Binder mutations against a STAS domain-containing protein, Bacteroidota/Chlorobiota group

The most distinctive residue of this site is a serine that opens a helix just after a short loop. It offers a binder both its own polar side chain and its backbone, beside a greasy surface formed by the helices. STAS domains are best known from bacterial regulators of sigma factors. The binder is an 84-residue helical minibinder. The structures are models, and whether a mutation made binding better, worse or no different was computed, not measured.

Target sequence: MMVSHQNAKAASIQLGTNVLGGADAVEFSTLVRELGDKGVTTLVIDMSNVQIMNSSGLGMLVASLSTMRKFGGTVKFAAVPEKVQTLLTMTHLNSVFQMYPTTQEALDSQ
Starting design: SEEESEEEARERAEKLLEELRERFPPDSPVLNIIKILRAKDFDEEDEIPEFLATALLAYAIAAPDDDELVDKAREFRRKIRALQ

Predicted complex (target, then binder):
């Protein structure tokens, strides 16, 4: 996972190819908490490298929303692959997570 | 065997779903999620019930501050995972 800051309040995390939970969920949760502690209120999850995601992987992304809301922030998705986008649309999660074609567009959205 | 334990877990999950349904607006996408979950047999080996339970939790988190709603959605998701 790679973290990039746009400014003091906006950052992105780029996911790996397999989003399956497990040890990655602990690392991801730690990163999200650290970003919130530093004042980040807009977190963008960059999915450009994602090939496989299961329900545990989705669960860790949903947990990041809970963490960010405790810091008064939000979570946005960027570069969501078609298979994942279909899943998010079928479950109506596109109403919860704003989705953008690119990480920069998500970061610029406020 | 402890088949009443599994049946009791199903009954608990169904009760949690009704409690969750009552807390969301009647036009919420959550109601469609809950309708699908009630039609599913939780003993089937697929990820659909857990994906839907996870979506339900996301909606609970996104709702106006209601920690009880979030706690119930988390409990429901844990119950679904245990039944899988």
């Amino acid at each position: 996972m790679m973290v990039s800051h746009q400014n003091a309040k906006a950052a992105s995390i780029q996911l790996g190819t397999n989003v399956l939970g497990g040890a990655d969920a602990v690392e991801f949760s730690t990163l999200v908490r650290e970003l919130g502690d530093k004042g980040v209120t807009t977190l963008v999850i960059d999915m450009s490298n994602v090939q496989i995601m299961n329900s545990s992987g989705l669960g860790m992304l949903v947990a990041s929303l809970s963490t960010m809301r405790k810091f008064g922030g939000t979570v946005k998705f960027a570069a969501v692959p078609e298979k994942v986008q279909t899943l998010l649309t079928m479950t109506h999660l596109n109403s919860v997570f704003q989705m953008y074609p690119t990480t920069q567009e998500a970061l610029d959205s406020q | 065997s402890e088949e009443e334990s599994e049946e009791e877990a199903r009954e608990r999950a169904e009760k949690l779903l009704e409690e969750l349904r009552e807390r969301f607006p009647p036009d919420s996408p959550v109601l469609n999620i809950i309708k699908i979950l009630r039609a599913k047999d939780f003993d089937e080996e697929d990820e659909i019930p857990e994906f839907l339970a996870t979506a339900l939790l996301a909606y609970a988190i996104a709702a106006p501050d209601d920690d009880e709603l979030v706690d119930k959605a988390r409990e429901f998701r844990r119950k679904i995972r245990a039944l899988q």

That serine is target Ser55. Next to it lie Asn54 in the loop and Ser56, Leu58 and Val62 along the helix. Farther out are Leu65, Ser66 and Arg69, and on the other side Met90, Thr91, His92, Leu93 and Val96. In the starting design, binder helix 3 does most of the work. Glu47 and Glu50 hydrogen-bond to Ser55, Phe51 sits among Asn54, Ser55, Leu58 and Leu87, and Thr54, Leu57 and Ala58 cover Val62. Ala55 and Tyr59 reach the Thr91 to Val96 side, Ile61 lies against Leu65 and Ser66, and Pro29 on helix 2 touches His92. This was the first current lead.

The first design combined I33V on helix 2 with L57Q + I61T on helix 3, and is predicted to destabilize the complex severely. Before, Ile33 grazed Thr91, Leu57 covered Val62, and Ile61 rested on Leu65 and Ser66 while its backbone bonded to Arg69. Afterwards none of the three had a reliably modelled position. Putting polar side chains opposite Val62 and Leu65 probably cost greasy contact, but the three effects cannot be separated. The current lead was unchanged.

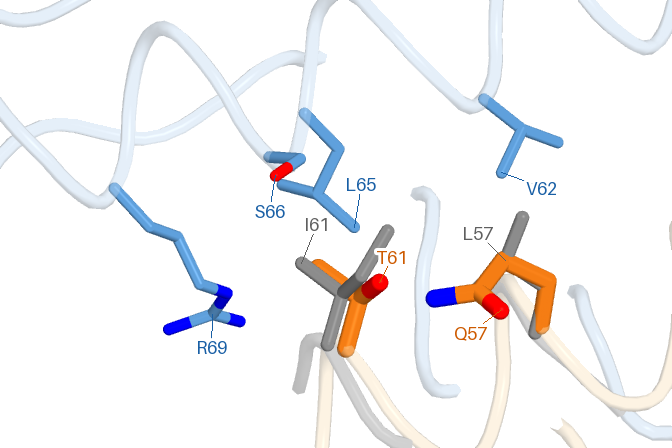
Close-up of L57Q and I61T near target Val62, Leu65, Ser66 and Arg69, with old side chains gray, new ones orange and target residues blue. These views use one predicted model apiece and draw its polar contacts as dashes; the text follows the consensus of the predictions, so the two can differ.

The next design carried E47H, on helix 3 facing Ser55, and the modelled interface deteriorated. Glu47 had touched Asn54 and hydrogen-bonded to both the side chain and the backbone of Ser55; His47 kept no lasting contact. Binder Arg77 and Arg81 picked up hydrogen bonds to the Ser55 backbone and to Ser56, yet Thr54 lost Val62. The likely cost is the acid's paired hydrogen bonds. The current lead stayed as it was.

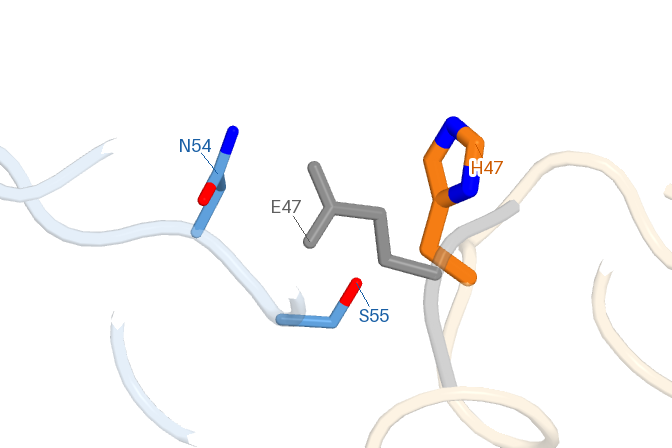
Close-up of E47H beside target Asn54 and Ser55.

I61L, near the end of helix 3, is expected to hurt binding. Leu61 still touched Ser66 and kept its backbone hydrogen bond to Arg69, but contact with Leu65 was gone. Leucine and isoleucine are equally greasy and similar in size, so the difference probably lies in where the side chain branches. Ile61 was retained in the current lead.

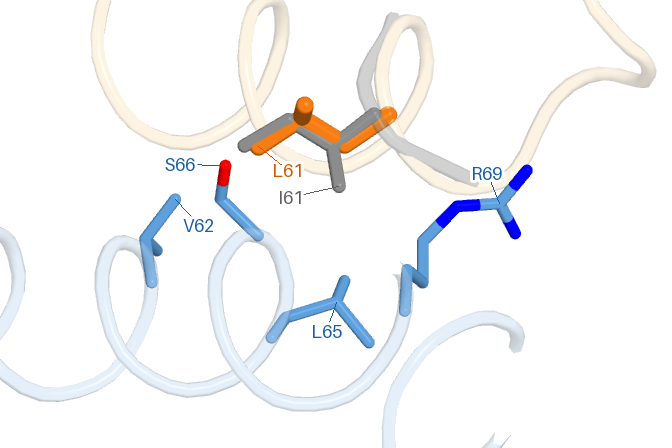
Close-up of I61L with target Val62, Leu65, Ser66 and Arg69.

Another design joined P29A + I33M on helix 2 with R77Y on helix 4, and by the model it is much less likely to bind. Pro29 had covered His92, Ile33 had brushed Thr91, and Arg77 had lightly touched Ser55, Ser56 and Gly59. None of the replacements was placed with confidence. Alanine offers His92 less surface than proline, which may have contributed, but no single mutation can be blamed. The current lead did not change.

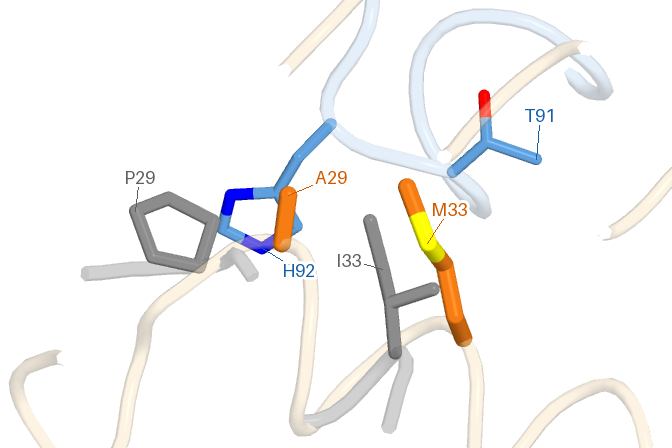
Close-up of P29A and I33M with target Thr91 and His92.

A62W, at the end of helix 3, is predicted to destabilize the complex strongly. Ala62 made only light contact with Arg69 and Val96, and the model found no dependable position for Trp62. The simplest inference is size: a small residue was exchanged for the bulkiest one at a spot already close to the target. Ala62 remained in the current lead.

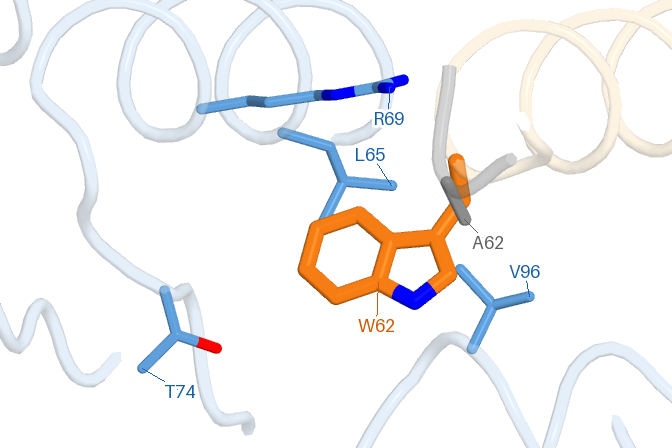
Close-up of A62W with target Leu65, Arg69, Thr74 and Val96.

With E47S, the modelled interaction got weaker. Ser47 lost the contact with Asn54 and both hydrogen bonds to Ser55, and Leu57 no longer covered Val62. Serine is polar but short, so it probably fell short of what glutamate had reached. Glu47 stayed in the current lead.

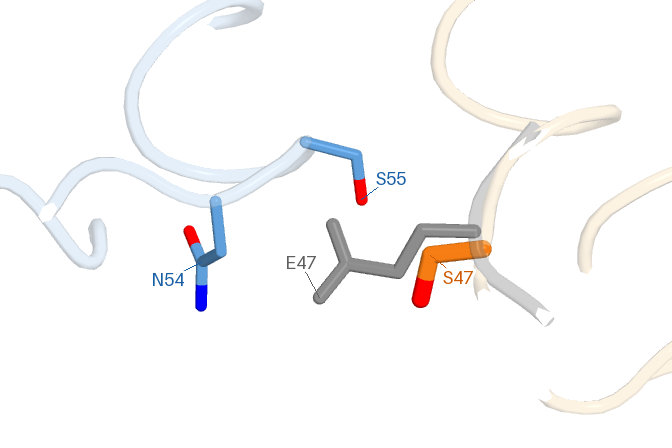
Close-up of E47S beside target Asn54 and Ser55.

P29I on helix 2 was combined with R74A + R77Q on helix 4, and this design is expected to bind far less well. Pro29 had lain against His92, while Arg74 and Arg77 had made only light contact, with Ser66 and with the Ser55 to Gly59 stretch. No replacement had a trustworthy position. Two positive charges were lost along with the proline, and the contacts do not show which change mattered. The current lead was kept.

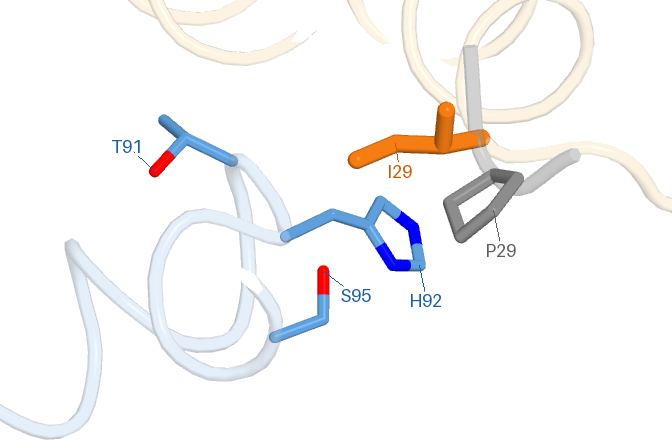
Close-up of P29I with target Thr91, His92 and Ser95.

E47Y made the modelled interface deteriorate. Tyr47 held no stable contact, so the links to Asn54 and Ser55 disappeared. There were gains elsewhere: Ile48 reached Met90, the Ala62 backbone bonded to Arg69, and Arg77 bonded to the Ser55 backbone. They evidently did not make up for the loss, perhaps because an aromatic ring suits this polar spot poorly. The current lead still carried Glu47.

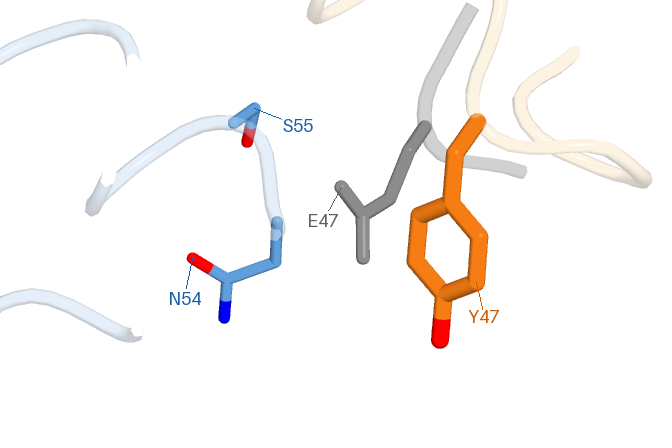
Close-up of E47Y beside target Asn54 and Ser55.

E47N is likewise less likely to bind, by the model. Asn47 lost every steady contact glutamate had made, and Thr54 and Leu57 both came away from Val62, though Ile33 gained Thr91. Asparagine is polar but shorter and uncharged, which may be why it could not stand in for the acid. The current lead was not replaced.

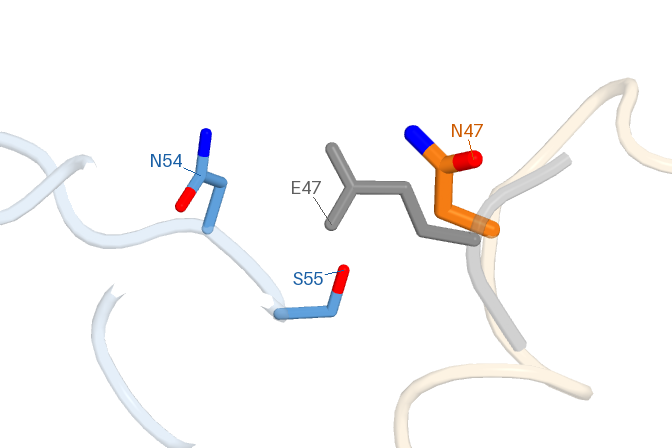
Close-up of E47N beside target Asn54 and Ser55.

E47V + A62L on helix 3 were tried together with D65S in the loop that follows, and the complex is predicted to be greatly destabilized. Glu47 had held Ser55, Ala62 had lightly touched Arg69 and Val96, and Asp65 had touched nothing. None of the new residues was confidently placed. Valine cannot hydrogen-bond through its side chain, a probable part of the loss, but the shares remain unknown. The current lead stood.

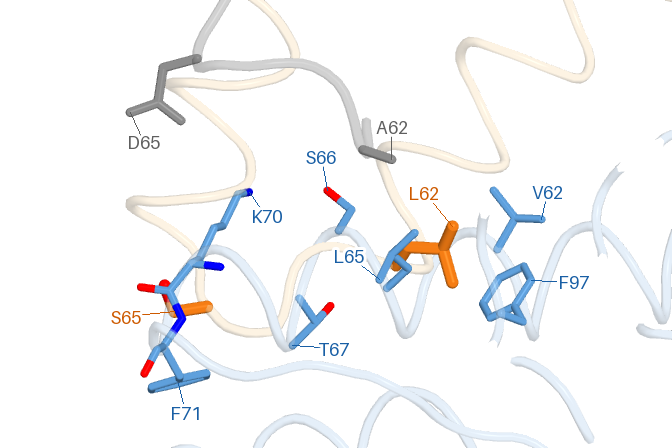
Close-up of A62L and D65S, laid onto the earlier design's pose, with target Val62, Leu65, Ser66, Thr67, Lys70, Phe71 and Phe97.

E50Q, one helical turn after Glu47, is predicted to stabilize the complex. The contacts do not explain it: Glu50 had hydrogen-bonded to Ser55, whereas Gln50 only grazed it, and Glu47 lost its bond to the Ser55 backbone while keeping the one to the side chain. The Ala62 backbone gained a bond to Arg69. Glutamine removes one of two negative charges near Ser55, which may have eased repulsion. E50Q was carried into the current lead.

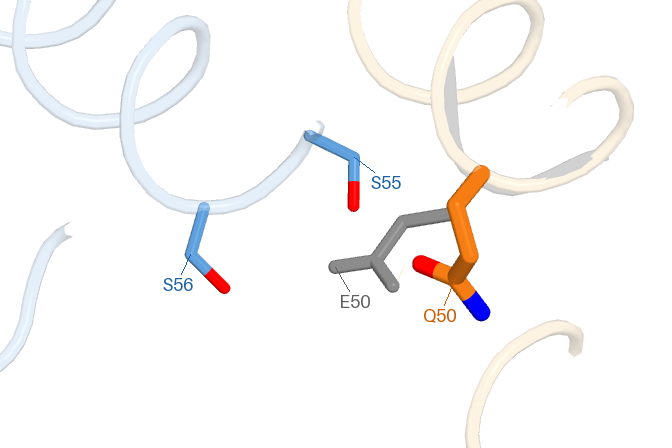
Close-up of E50Q with target Ser55 and Ser56.

E47S was then tested alongside Gln50, and the modelled interaction became much weaker. Glu47's hydrogen bond to Ser55 vanished, as did the bond from the Ala62 backbone to Arg69. With Gln50 only grazing Ser55, glutamate was probably the main polar partner left there. The current lead kept Glu47 and Gln50.

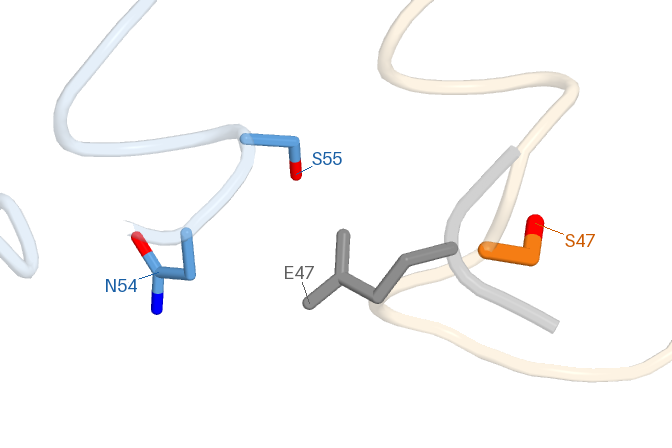
Close-up of E47S, in the design with Gln50, beside target Asn54 and Ser55.

I33T on helix 2 came with E47L + A58Y on helix 3, and the design is expected to bind far worse. In the current lead Ile33 lay against His92, Glu47 bonded to Ser55, and Ala58 covered Val62; all three replacements lacked a confident position. Leucine cannot replace the glutamate's hydrogen bond, and tyrosine is much larger than alanine, but the contributions cannot be told apart. The current lead was unaltered.

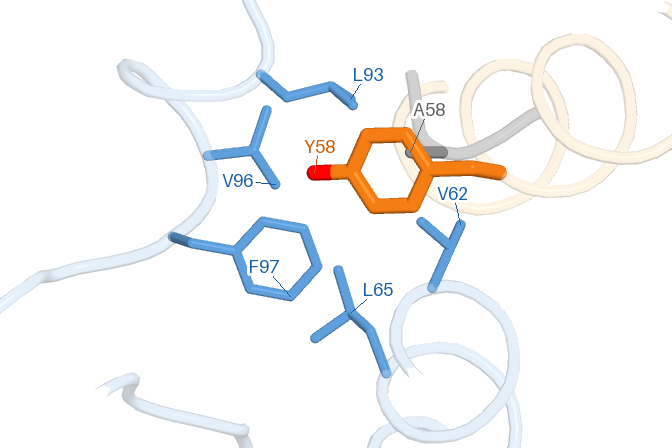
Close-up of A58Y with target Val62, Leu65, Leu93, Val96 and Phe97.

N32D, on helix 2, improved the modelled interface. Asn32 had made no lasting contact, while Asp32 lay against His92 and hydrogen-bonded to it. Glu47 also regained Asn54 and the Ser55 backbone. An acid is a natural partner for histidine, which probably accounts for at least part of the gain. N32D joined E50Q in the current lead.

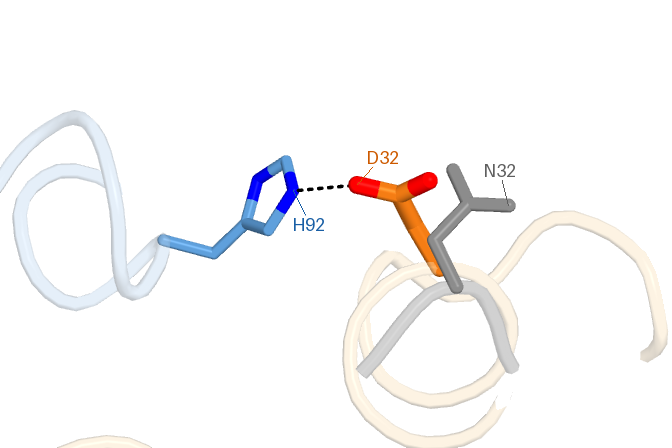
Close-up of N32D with target His92.

L31Q on helix 2, L52Y on helix 3 and K79I on helix 4 were introduced together, and the modelled interaction got stronger. Residues 31 and 79 touched nothing before or after. Leu52 had rested on Thr91; Tyr52 kept that, added Met90 and hydrogen-bonded to the Met90 backbone, while Glu47 lost its packing contacts with Asn54 and Ser55. Tyrosine's mix of ring and hydroxyl may be the reason, although no design isolated it. All three mutations entered the current lead.

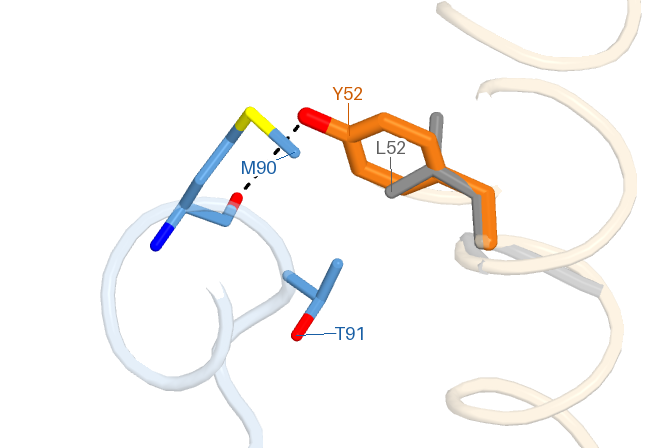
Close-up of L52Y with target Met90 and Thr91.

Y52Q left predicted binding about level. Gln52 kept the hydrogen bond to the Met90 backbone and the contact with Thr91, losing only the packing against Met90. That suggests a polar group able to bond here matters more than the ring. With no clear gain, Tyr52 remained in the current lead.

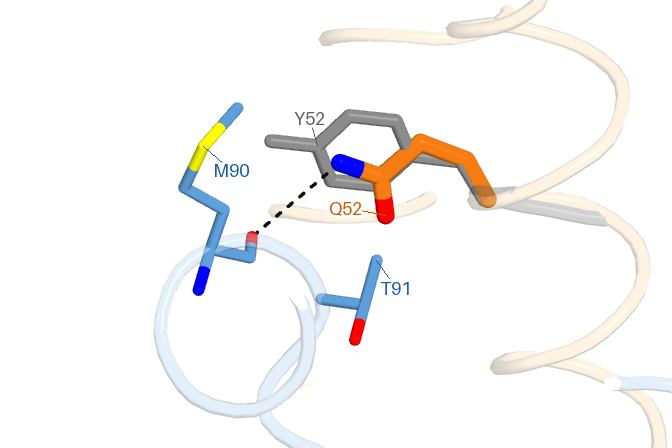
Close-up of Y52Q with target Met90 and Thr91.

E47R also made little difference to predicted binding. Arg47 lost both hydrogen bonds to Ser55, and Phe51 lost Leu58, but Gln50 bonded to Ser55 and Arg81 to Ser56. These new bonds may have offset the loss, though similar gains did not rescue E47H in the earlier background. The current lead kept Glu47.

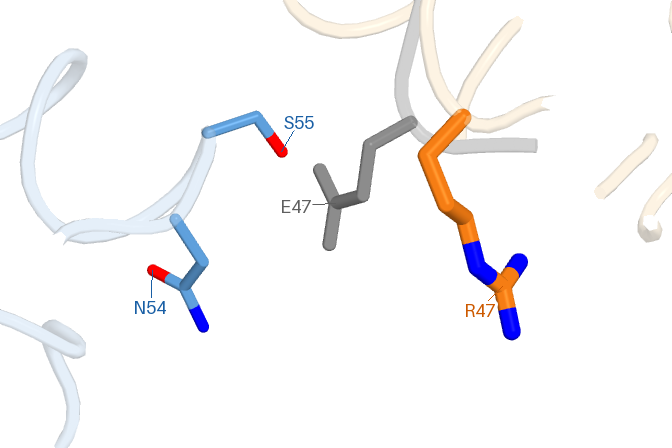
Close-up of E47R beside target Asn54 and Ser55.

The overall best is therefore the design carrying L31Q + N32D + E50Q + L52Y + K79I, predicted to bind far better than the starting design.

Best design: SEEESEEEARERAEKLLEELRERFPPDSPVQDIIKILRAKDFDEEDEIPQFYATALLAYAIAAPDDDELVDKAREFRRIIRALQ

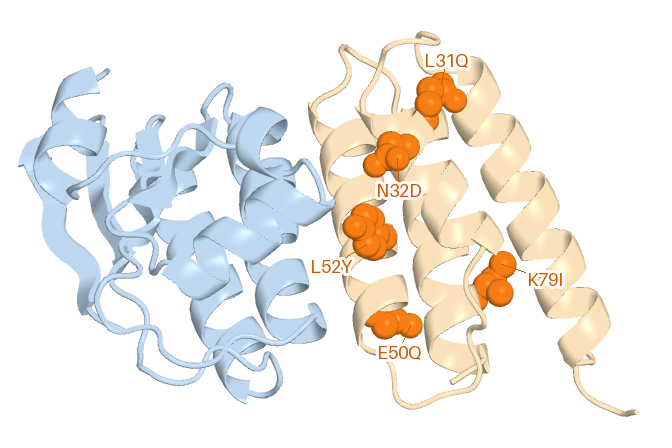
The whole final complex, with the target pale blue, the binder pale orange and the side chains that differ from the start as orange spheres.

The predictions favor a binder that pairs a greasy helix with a few well-placed polar groups. At position 47, glutamate facing Ser55 is the safest choice: histidine, serine, tyrosine and asparagine were each predicted to be worse, and only arginine, tried in the latest background, held level. At position 50, neutral glutamine is favored over a second acid. At position 32, aspartate suits His92. Position 52 wants a side chain that can bond to the Met90 backbone, and tyrosine and glutamine serve about equally, though the gain over leucine came with two other mutations.

Around these, Phe51, Thr54, Ala55, Leu57, Ala58 and Tyr59 cover the surface from Asn54 through Val62 to Val96, and their contacts are a reason to keep them, not proof that each is needed. Position 61 favors isoleucine over leucine against Leu65. Position 62 should stay small, since tryptophan alone was strongly unfavorable. Pro29 and Ile33 beside His92, and Arg74, which bonds to Ser66 in the final model, are also best left alone, but changes there were tested only in combinations, so that advice is tentative. What to avoid is a short or greasy replacement for Glu47, polar groups facing Val62 and Leu65, and added bulk where helix 3 runs close to the target; the evidence on the last two comes partly from combined mutations.